The target was a DNA-binding protein from Bacteroidota.

Target sequence: MDNNILLLIGRRLKDIRIQKKIKLIELAIKAKISKGLLSQIENNRTIPSLPVLIQIINALEVDYSGFFKEIENQSSAPLIYRKKEDYSRIEKEDAVGFEYFSILTENVGNVSFQFNILELKPDAQRDKVTTDGYTYLLMLQGEVKYILGENSYILREGDSLFFNGTIPHVPHNYANTTAKMFVLYILSAT

Starting minibinder: SLRPLTFEQKKAIQHMFVRANQENTRLARENKGTPEMKEIKELFLKARQNLKDLIEMMGPKDAELKKESEELNERAWEEFKKQLQ

Modelled complex:
């Protein structure tokens, strides 16, 4: 029962909201539903009707296909199986040439684990960023120069980096082909 | 603003709720005569209603998907009812 597909809807919605750092009241307003109803949905006190679910997914600005396929993949066991076709695109503001694809998000206690693929186009541009947690990354394809505070690191296929995300950081792709990396964010829920 | 659902979005929604009710029917079969049957039935009926709501969102360009959805939803109901006996 705990892994029933319908009972995973609320958990997935909550995980995405927290990942995007949207407050409960902000999402409720944007989705045009009460804060109380959204809380009940996120905590599996009620299963949303399809119209309400669509309002929330639209307010979260996430890909429908990826959203539903992730729920289906989680439904029957502690085993989570994801195919590349099931990844969902994440839109990032002010990050030209940065394409993020969510593999999955899992919460363990008050810690969120976010598993992503980042594709970095040759003309990618963004400012240095920080995150409230740790980042692990593994280069899958290509080469990047990763700026971390006042230092830089060249990462080639198979290289990895683990760092405190509160240090300002940004990757640059100076090659003429797309770079690809696995990125794990380990974030506090507070 | 609400955007109309694309065909691929409608197909993804159909697939999920059809899968949900295949699972609920399996759970009902495994839990015949137990207190858990009340919750299983409630979950089944919720997914069935969500698929009906999806069908109401379908237009003329979705005719084949609409027919498939109606058939799958009704077949799932017939299979689920067998578990209530």
């Amino acid at each position: 029962m705990d892994n029933n597909i319908l009972l995973l809807i609320g958990r997935r919605l909550k995980d995405i909201r927290i990942q995007k750092k949207i407050k409960l009241i902000e999402l409720a307003i944007k989705a045009k539903i009460s804060k109380g109803l959204l809380s009940q949905i996120e905590n599996n006190r009620t299963i949303p009707s399809l119209p309400v679910l669509i309002q929330i997914i639209n307010a979260l600005e996430v890909d429908y296909s990826g959203f539903f396929k992730e729920i289906e993949n989680q439904s029957s066991a502690p085993l989570i199986y994801r195919k590349k076709e099931d990844y969902s695109r994440i839109e990032k503001e002010d990050a030209v040439g940065f394409e993020y694809f969510s593999i999955l998000t899992e919460n363990v206690g008050n810690v969120s684990f976010q598993f992503n693929i980042l594709e970095l186009k040759p003309d990618a541009q963004r400012d240095k960023v920080t995150t409230d947690g740790y980042t692990y990354l593994l280069m899958l394809q290509g080469e990047v120069k990763y700026i971390l505070g006042e230092n830089s690191y060249i990462l080639r296929e198979g290289d990895s980096l683990f760092f405190n995300g509160t240090i300002p950081h940004v990757p640059h792709n100076y090659a003429n082909t797309t770079a690809k990396m696995f990125v794990l964010y380990i974030l506090s829920a507070t | 603003s609400l955007r109309p659902l694309t065909f691929e979005q409608k197909k993804a929604i159909q697939h999920m709720f059809v899968r949900a009710n295949q699972e609920n029917t399996r759970l009902a079969r495994e839990n015949k005569g137990t207190p858990e049957m009340k919750e299983i039935k409630e979950l089944f009926l919720k997914a069935r209603q969500n698929l009906k709501d999806l069908i109401e969102m379908m237009g003329p360009k979705d005719a084949e998907l609409k027919k498939e959805s109606e058939e799958l939803n009704e077949r799932a109901w017939e299979e689920f009812k067998k578990q209530l006996q």

Every structure and outcome described here was predicted by a model, not measured in an experiment.

## Round 1

Ala12Gly+Met16Phe, both in the binder's first helix, was computed to be favorable and gave a new incumbent. Met16 had rested against the target's Ile5, Ile9, Phe68 and Ile71. Phe16 kept those neighbors and also reached Glu72, while Gly12 gave up alanine's marginal contact with the target's Ser65, Phe68 and Glu72. An aromatic ring plausibly filled this hydrophobic patch better, but neither change was tested alone.

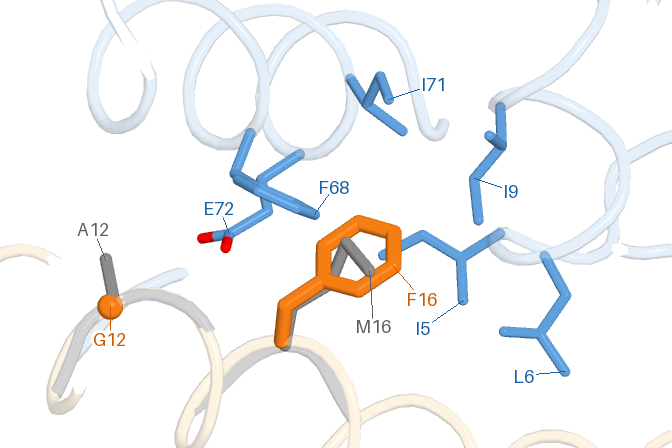
Met16Phe+Ala12Gly near the target's Ile5, Ile9, Phe68 and Ile71, with the old binder laid onto the new pose, old side chains gray, new ones orange and target residues blue. The close-ups each come from a single predicted structure, whose polar contacts are dashed; the text goes by what most predictions agree on, which may be fewer bonds.

## Round 2

Phe17Trp, one position along, was expected to hurt, so Phe17 stayed. Both rings lay against the target's Leu6 and Ile9, and tryptophan extended to Leu53. The binder's Leu2 also gained contacts. These gains did not explain the result, though the larger ring may have fitted less comfortably.

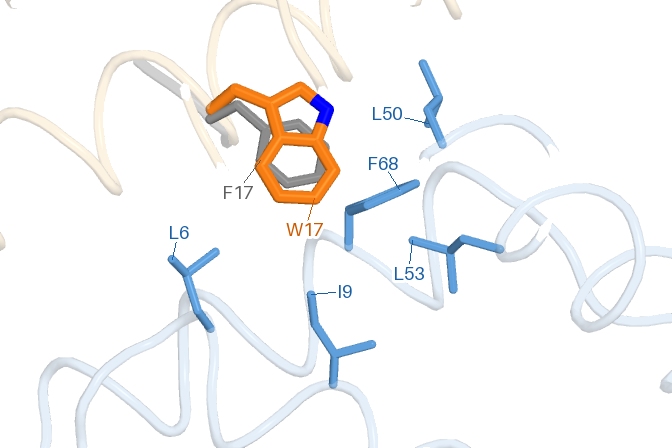
Phe17Trp with the target's Leu6, Ile9, Leu50, Leu53 and Phe68.

## Round 3

Arg19Tyr+Ala20Met, in the first helix, was computed to be strongly unfavorable and was dropped. Tyr19 kept arginine's contact with the target's Ile5 and added Glu72, though without a positive charge to complement it. Met20 reached beyond the target's Ile5 and Leu6 to Ile9. The whole pose shifted, perhaps to accommodate the added bulk, but the two effects could not be separated.

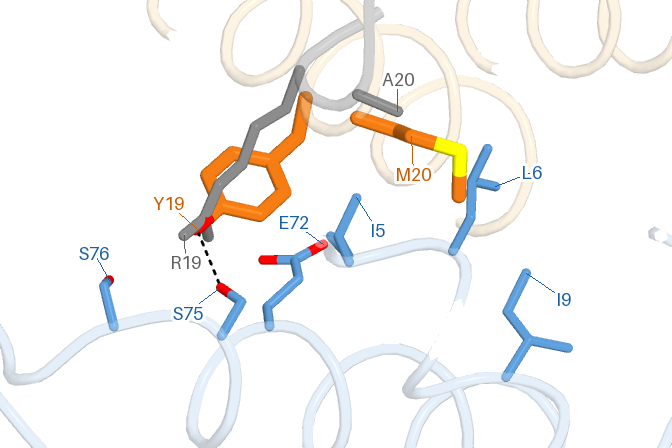
Arg19Tyr+Ala20Met with the target's Ile5, Leu6, Ile9 and Glu72.

## Round 4

Glu23Gln, further along that helix, was expected to help and joined the incumbent. Glutamate had only grazed the target's Ile5 and Ser75. Glutamine hydrogen-bonded to the backbone of the target's Asn3 and Ile5 and nestled against Asn4 and Ile5. An amide can donate hydrogen bonds as well as accept them, which probably suited this exposed backbone better than a carboxylate did.

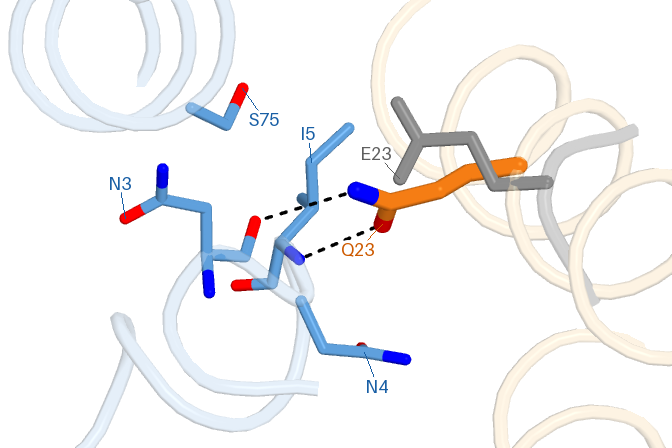
Glu23Gln with the target's Asn3, Asn4, Ile5 and Ser75.

## Round 5

Glu79Leu, in the third helix, was computed to be unfavorable, and the incumbent stood. Glutamate had made no lasting contact with the target. Leucine met the target's Asp86, while the binder's Ala20 lost touch with Ile5. A nonpolar side chain beside an acidic one probably offered little in return.

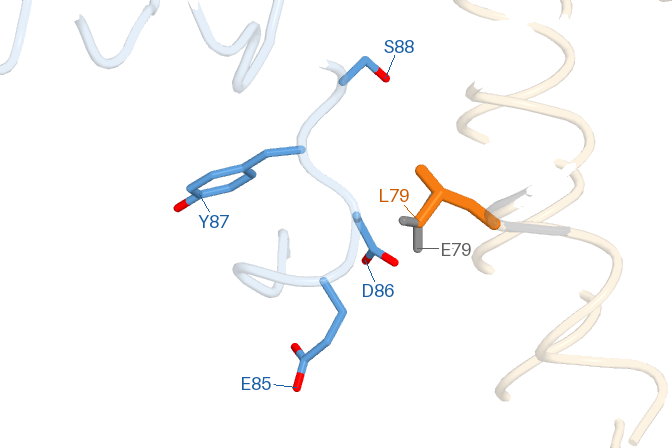
Glu79Leu near the target's Glu85, Asp86, Tyr87 and Ser88, with the old binder laid onto the new pose.

## Round 6

Ala20Ile was expected to hurt badly and was set aside. Isoleucine touched the same target residues as alanine, Ile5 and Leu6, but the surroundings rearranged. The binder's Gln23, Leu43 and Ala47 lost contact with the target's Asn4, Ile47 and Leu6, respectively, although Leu2 and Leu43 found new partners. Together with round 3, this suggested that position 20 had room for only a small side chain.

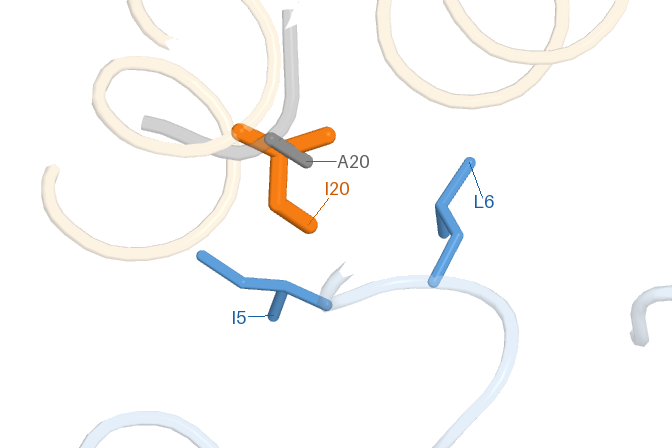
Ala20Ile with the target's Ile5 and Leu6.

## Round 7

In the second helix, Leu43Val was computed to be highly unfavorable, so leucine remained. Leucine had spanned the target's Leu6, Leu7 and Ile47, whereas the shorter valine missed Leu7. The salt bridge from the binder's Arg19 to the target's Glu72 also disappeared. Valine's shorter reach and weaker preference for helices may both have mattered.

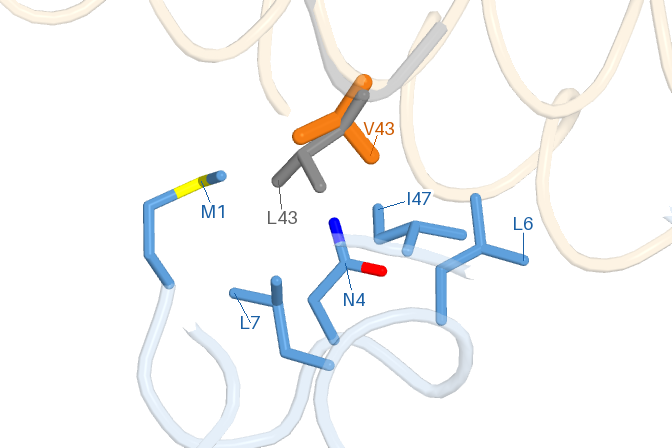
Leu43Val with the target's Leu6, Leu7 and Ile47.

## Round 8

Leu27Ile+Asp53Met was expected to make little difference and was not retained. In the first helix, either side chain at 27 merely brushed the target's Met1 and Asn4. In the second, Met53 kept aspartate's contacts with the target's Leu50 and Pro51 and added Ser49. The extra nonpolar surface brought no evident benefit.

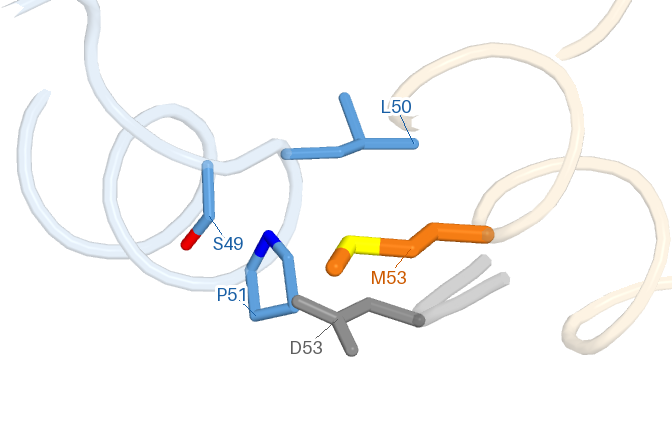
Asp53Met with the target's Ser49, Leu50 and Pro51.

## Round 9

Gln23Asn was computed to be unfavorable, leaving glutamine in place. Asparagine lost the hydrogen bonds to the backbone of the target's Asn3 and Ile5 and only skimmed that segment. Elsewhere, the binder's Leu27 gained the target's Met1 and Ala20 lost Ile5. Asparagine carries the same amide on a chain one carbon shorter, so position 23 seemed to need glutamine's length as well as its chemistry.

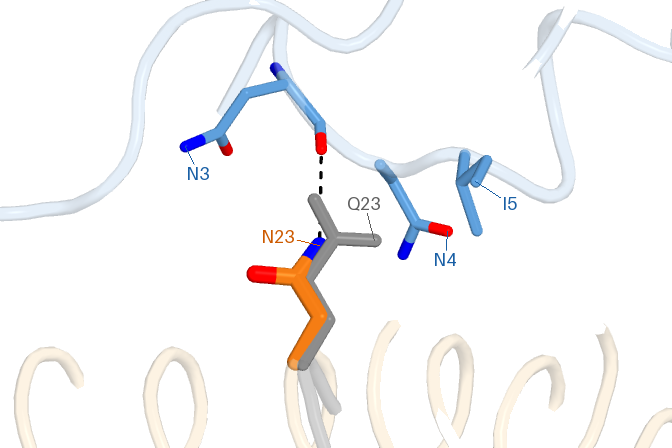
Gln23Asn with the target's Asn3, Asn4 and Ile5.

## Round 10

Gln9Asp, early in the first helix, was expected to help, and the incumbent took it up. Like glutamine, aspartate leaned on the target's Tyr64, but it added a hydrogen bond to the backbone of Ser65. The binder's Arg3 also formed hydrogen bonds with the target's Asn58 and the backbone of Val62. These gains apparently outweighed the like charge of the target's nearby Asp63 and some packing lost by the binder's Leu5, Ala20 and Leu43.

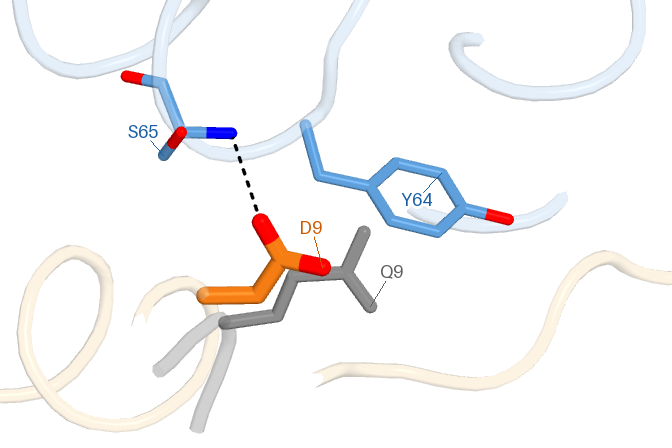
Gln9Asp with the target's Tyr64 and Ser65.

## Round 11

Glu8Leu+Asp53Asn was computed to be roughly neutral, and the incumbent was unchanged. Position 8, in the first helix, stayed at the fringe of the target's Ser65. Asn53 sat against the target's Leu50 and Pro51 just as aspartate had. As in round 8, the charge at 53 appeared dispensable, although both tests included another change.

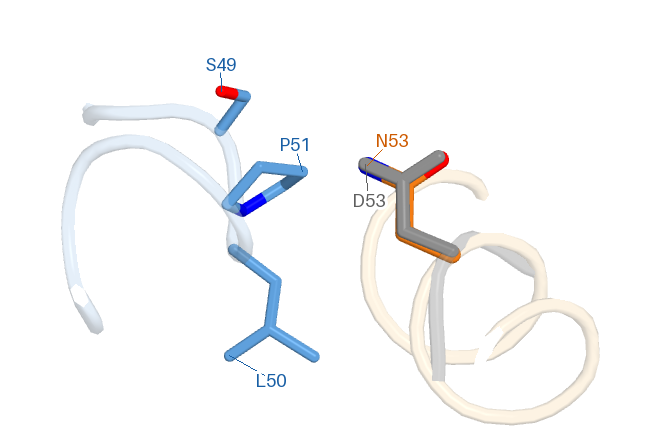
Asp53Asn with the target's Ser49, Leu50 and Pro51.

## Round 12

Leu5Tyr+Asp9Glu was expected to hurt considerably and went no further. In the binder's opening loop, Tyr5 abandoned leucine's contact with the target's Tyr64. Glu9 still touched Tyr64 and remained near the like-charged Asp63, but lost the hydrogen bond to Ser65. The binder's Leu2 and Arg3 also let go of the target's Asn58. Glutamate may have been too long for the backbone bond, but either change could have loosened this end.

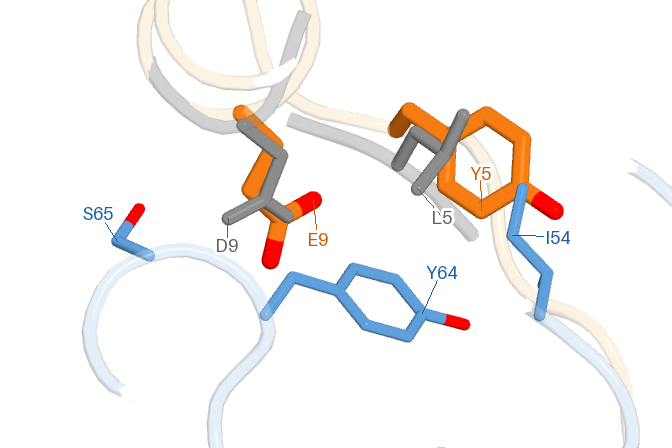
Asp9Glu+Leu5Tyr with the target's Ile54, Tyr64 and Ser65.

## Round 13

Glu36Leu, in the second helix, was computed to be about neutral and was not kept. Leucine touched the target's Met1, where glutamate had no stable partner. Chain ends are often mobile, which may explain why this contact counted for little.

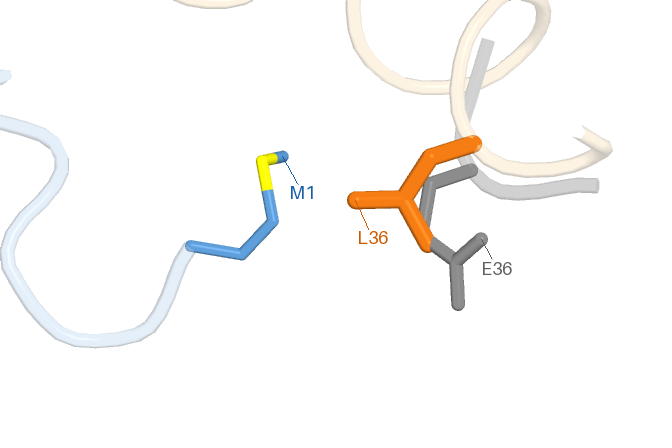
Glu36Leu with the target's Met1.

## Round 14

Pro4Lys, in the opening loop, was expected neither to help nor to hurt, and proline stayed. Both residues made only glancing contact with the target's Tyr64, so the position probably contributed little. The binder's Leu5 and Met57 picked up the target's Ile54 without evident benefit.

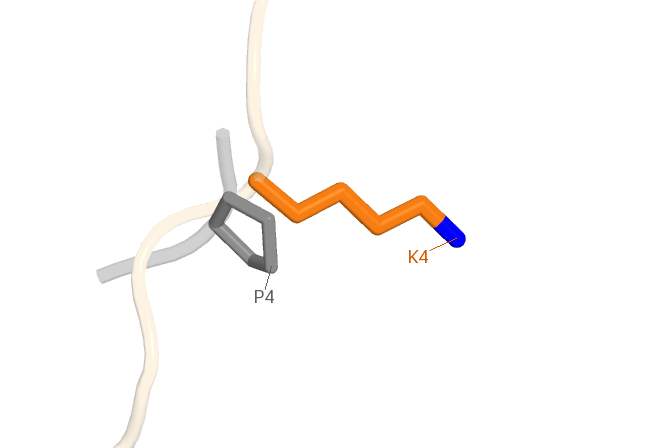
Pro4Lys, with no target residue close enough to be drawn.

## Round 15

Glu39Tyr, in the second helix, was computed to make essentially no difference and was left out. Tyrosine lay against the target's Met1, as glutamate had, and the binder's Leu5 and Met57 again gained Ile54. A larger side chain at the target's terminus seemed to offer no advantage.

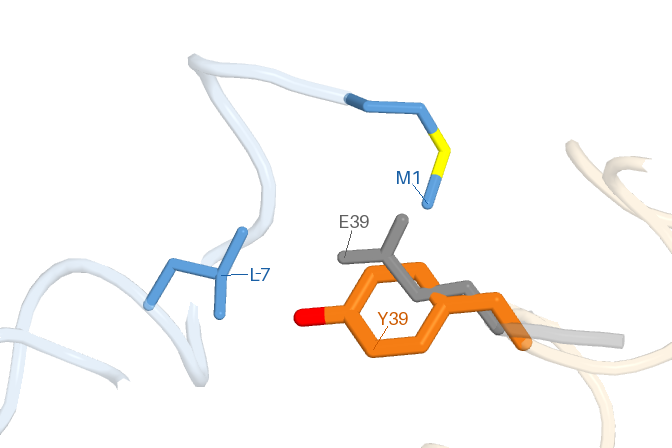
Glu39Tyr with the target's Met1 and Leu7.

## The final design

The best design was the incumbent from round 10, carrying Gln9Asp+Ala12Gly+Met16Phe+Glu23Gln. It was computed to be far more favorable than the start, with a confidently predicted interface.

Final sequence: SLRPLTFEDKKGIQHFFVRANQQNTRLARENKGTPEMKEIKELFLKARQNLKDLIEMMGPKDAELKKESEELNERAWEEFKKQLQ

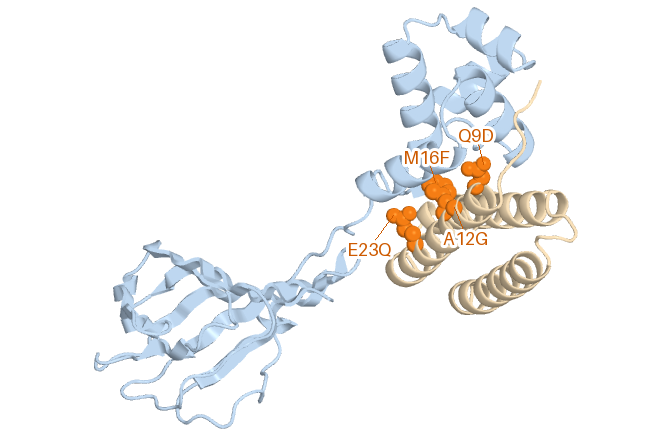
The final complex, with the target pale blue, the binder pale orange and the side chains that differ from the start as orange spheres.

## What the target wanted

The predictions favored a closely fitted hydrophobic center. The binder's Ile13, Phe16 and Phe17 covered the target's Ile5, Leu6, Ile9, Leu50, Phe68 and Ile71, with Phe16 introduced alongside Gly12. Beside the target's Leu6, position 20 did best with a small alanine and position 43 with a full-length leucine. The binder's Leu54 and Met57 lay against the target's Leu50, and Asn50 hydrogen-bonded to the backbone there, though none of these was varied.

At the edges, the predictions favored polar side chains of just the length to meet the target's backbone: glutamine at 23 for Asn3 and Ile5, and aspartate at 9 for Ser65. The binder's Arg3 and Arg19 held the target's Asn58 and Glu72.

They argued against extra bulk at binder positions 17 and 20, shortening at 23 or 43, leucine at 79, and tyrosine at 5 combined with glutamate at 9. The changes tried at 4, 8, 27, 36, 39 and 53 had little predicted effect, even when they added a contact.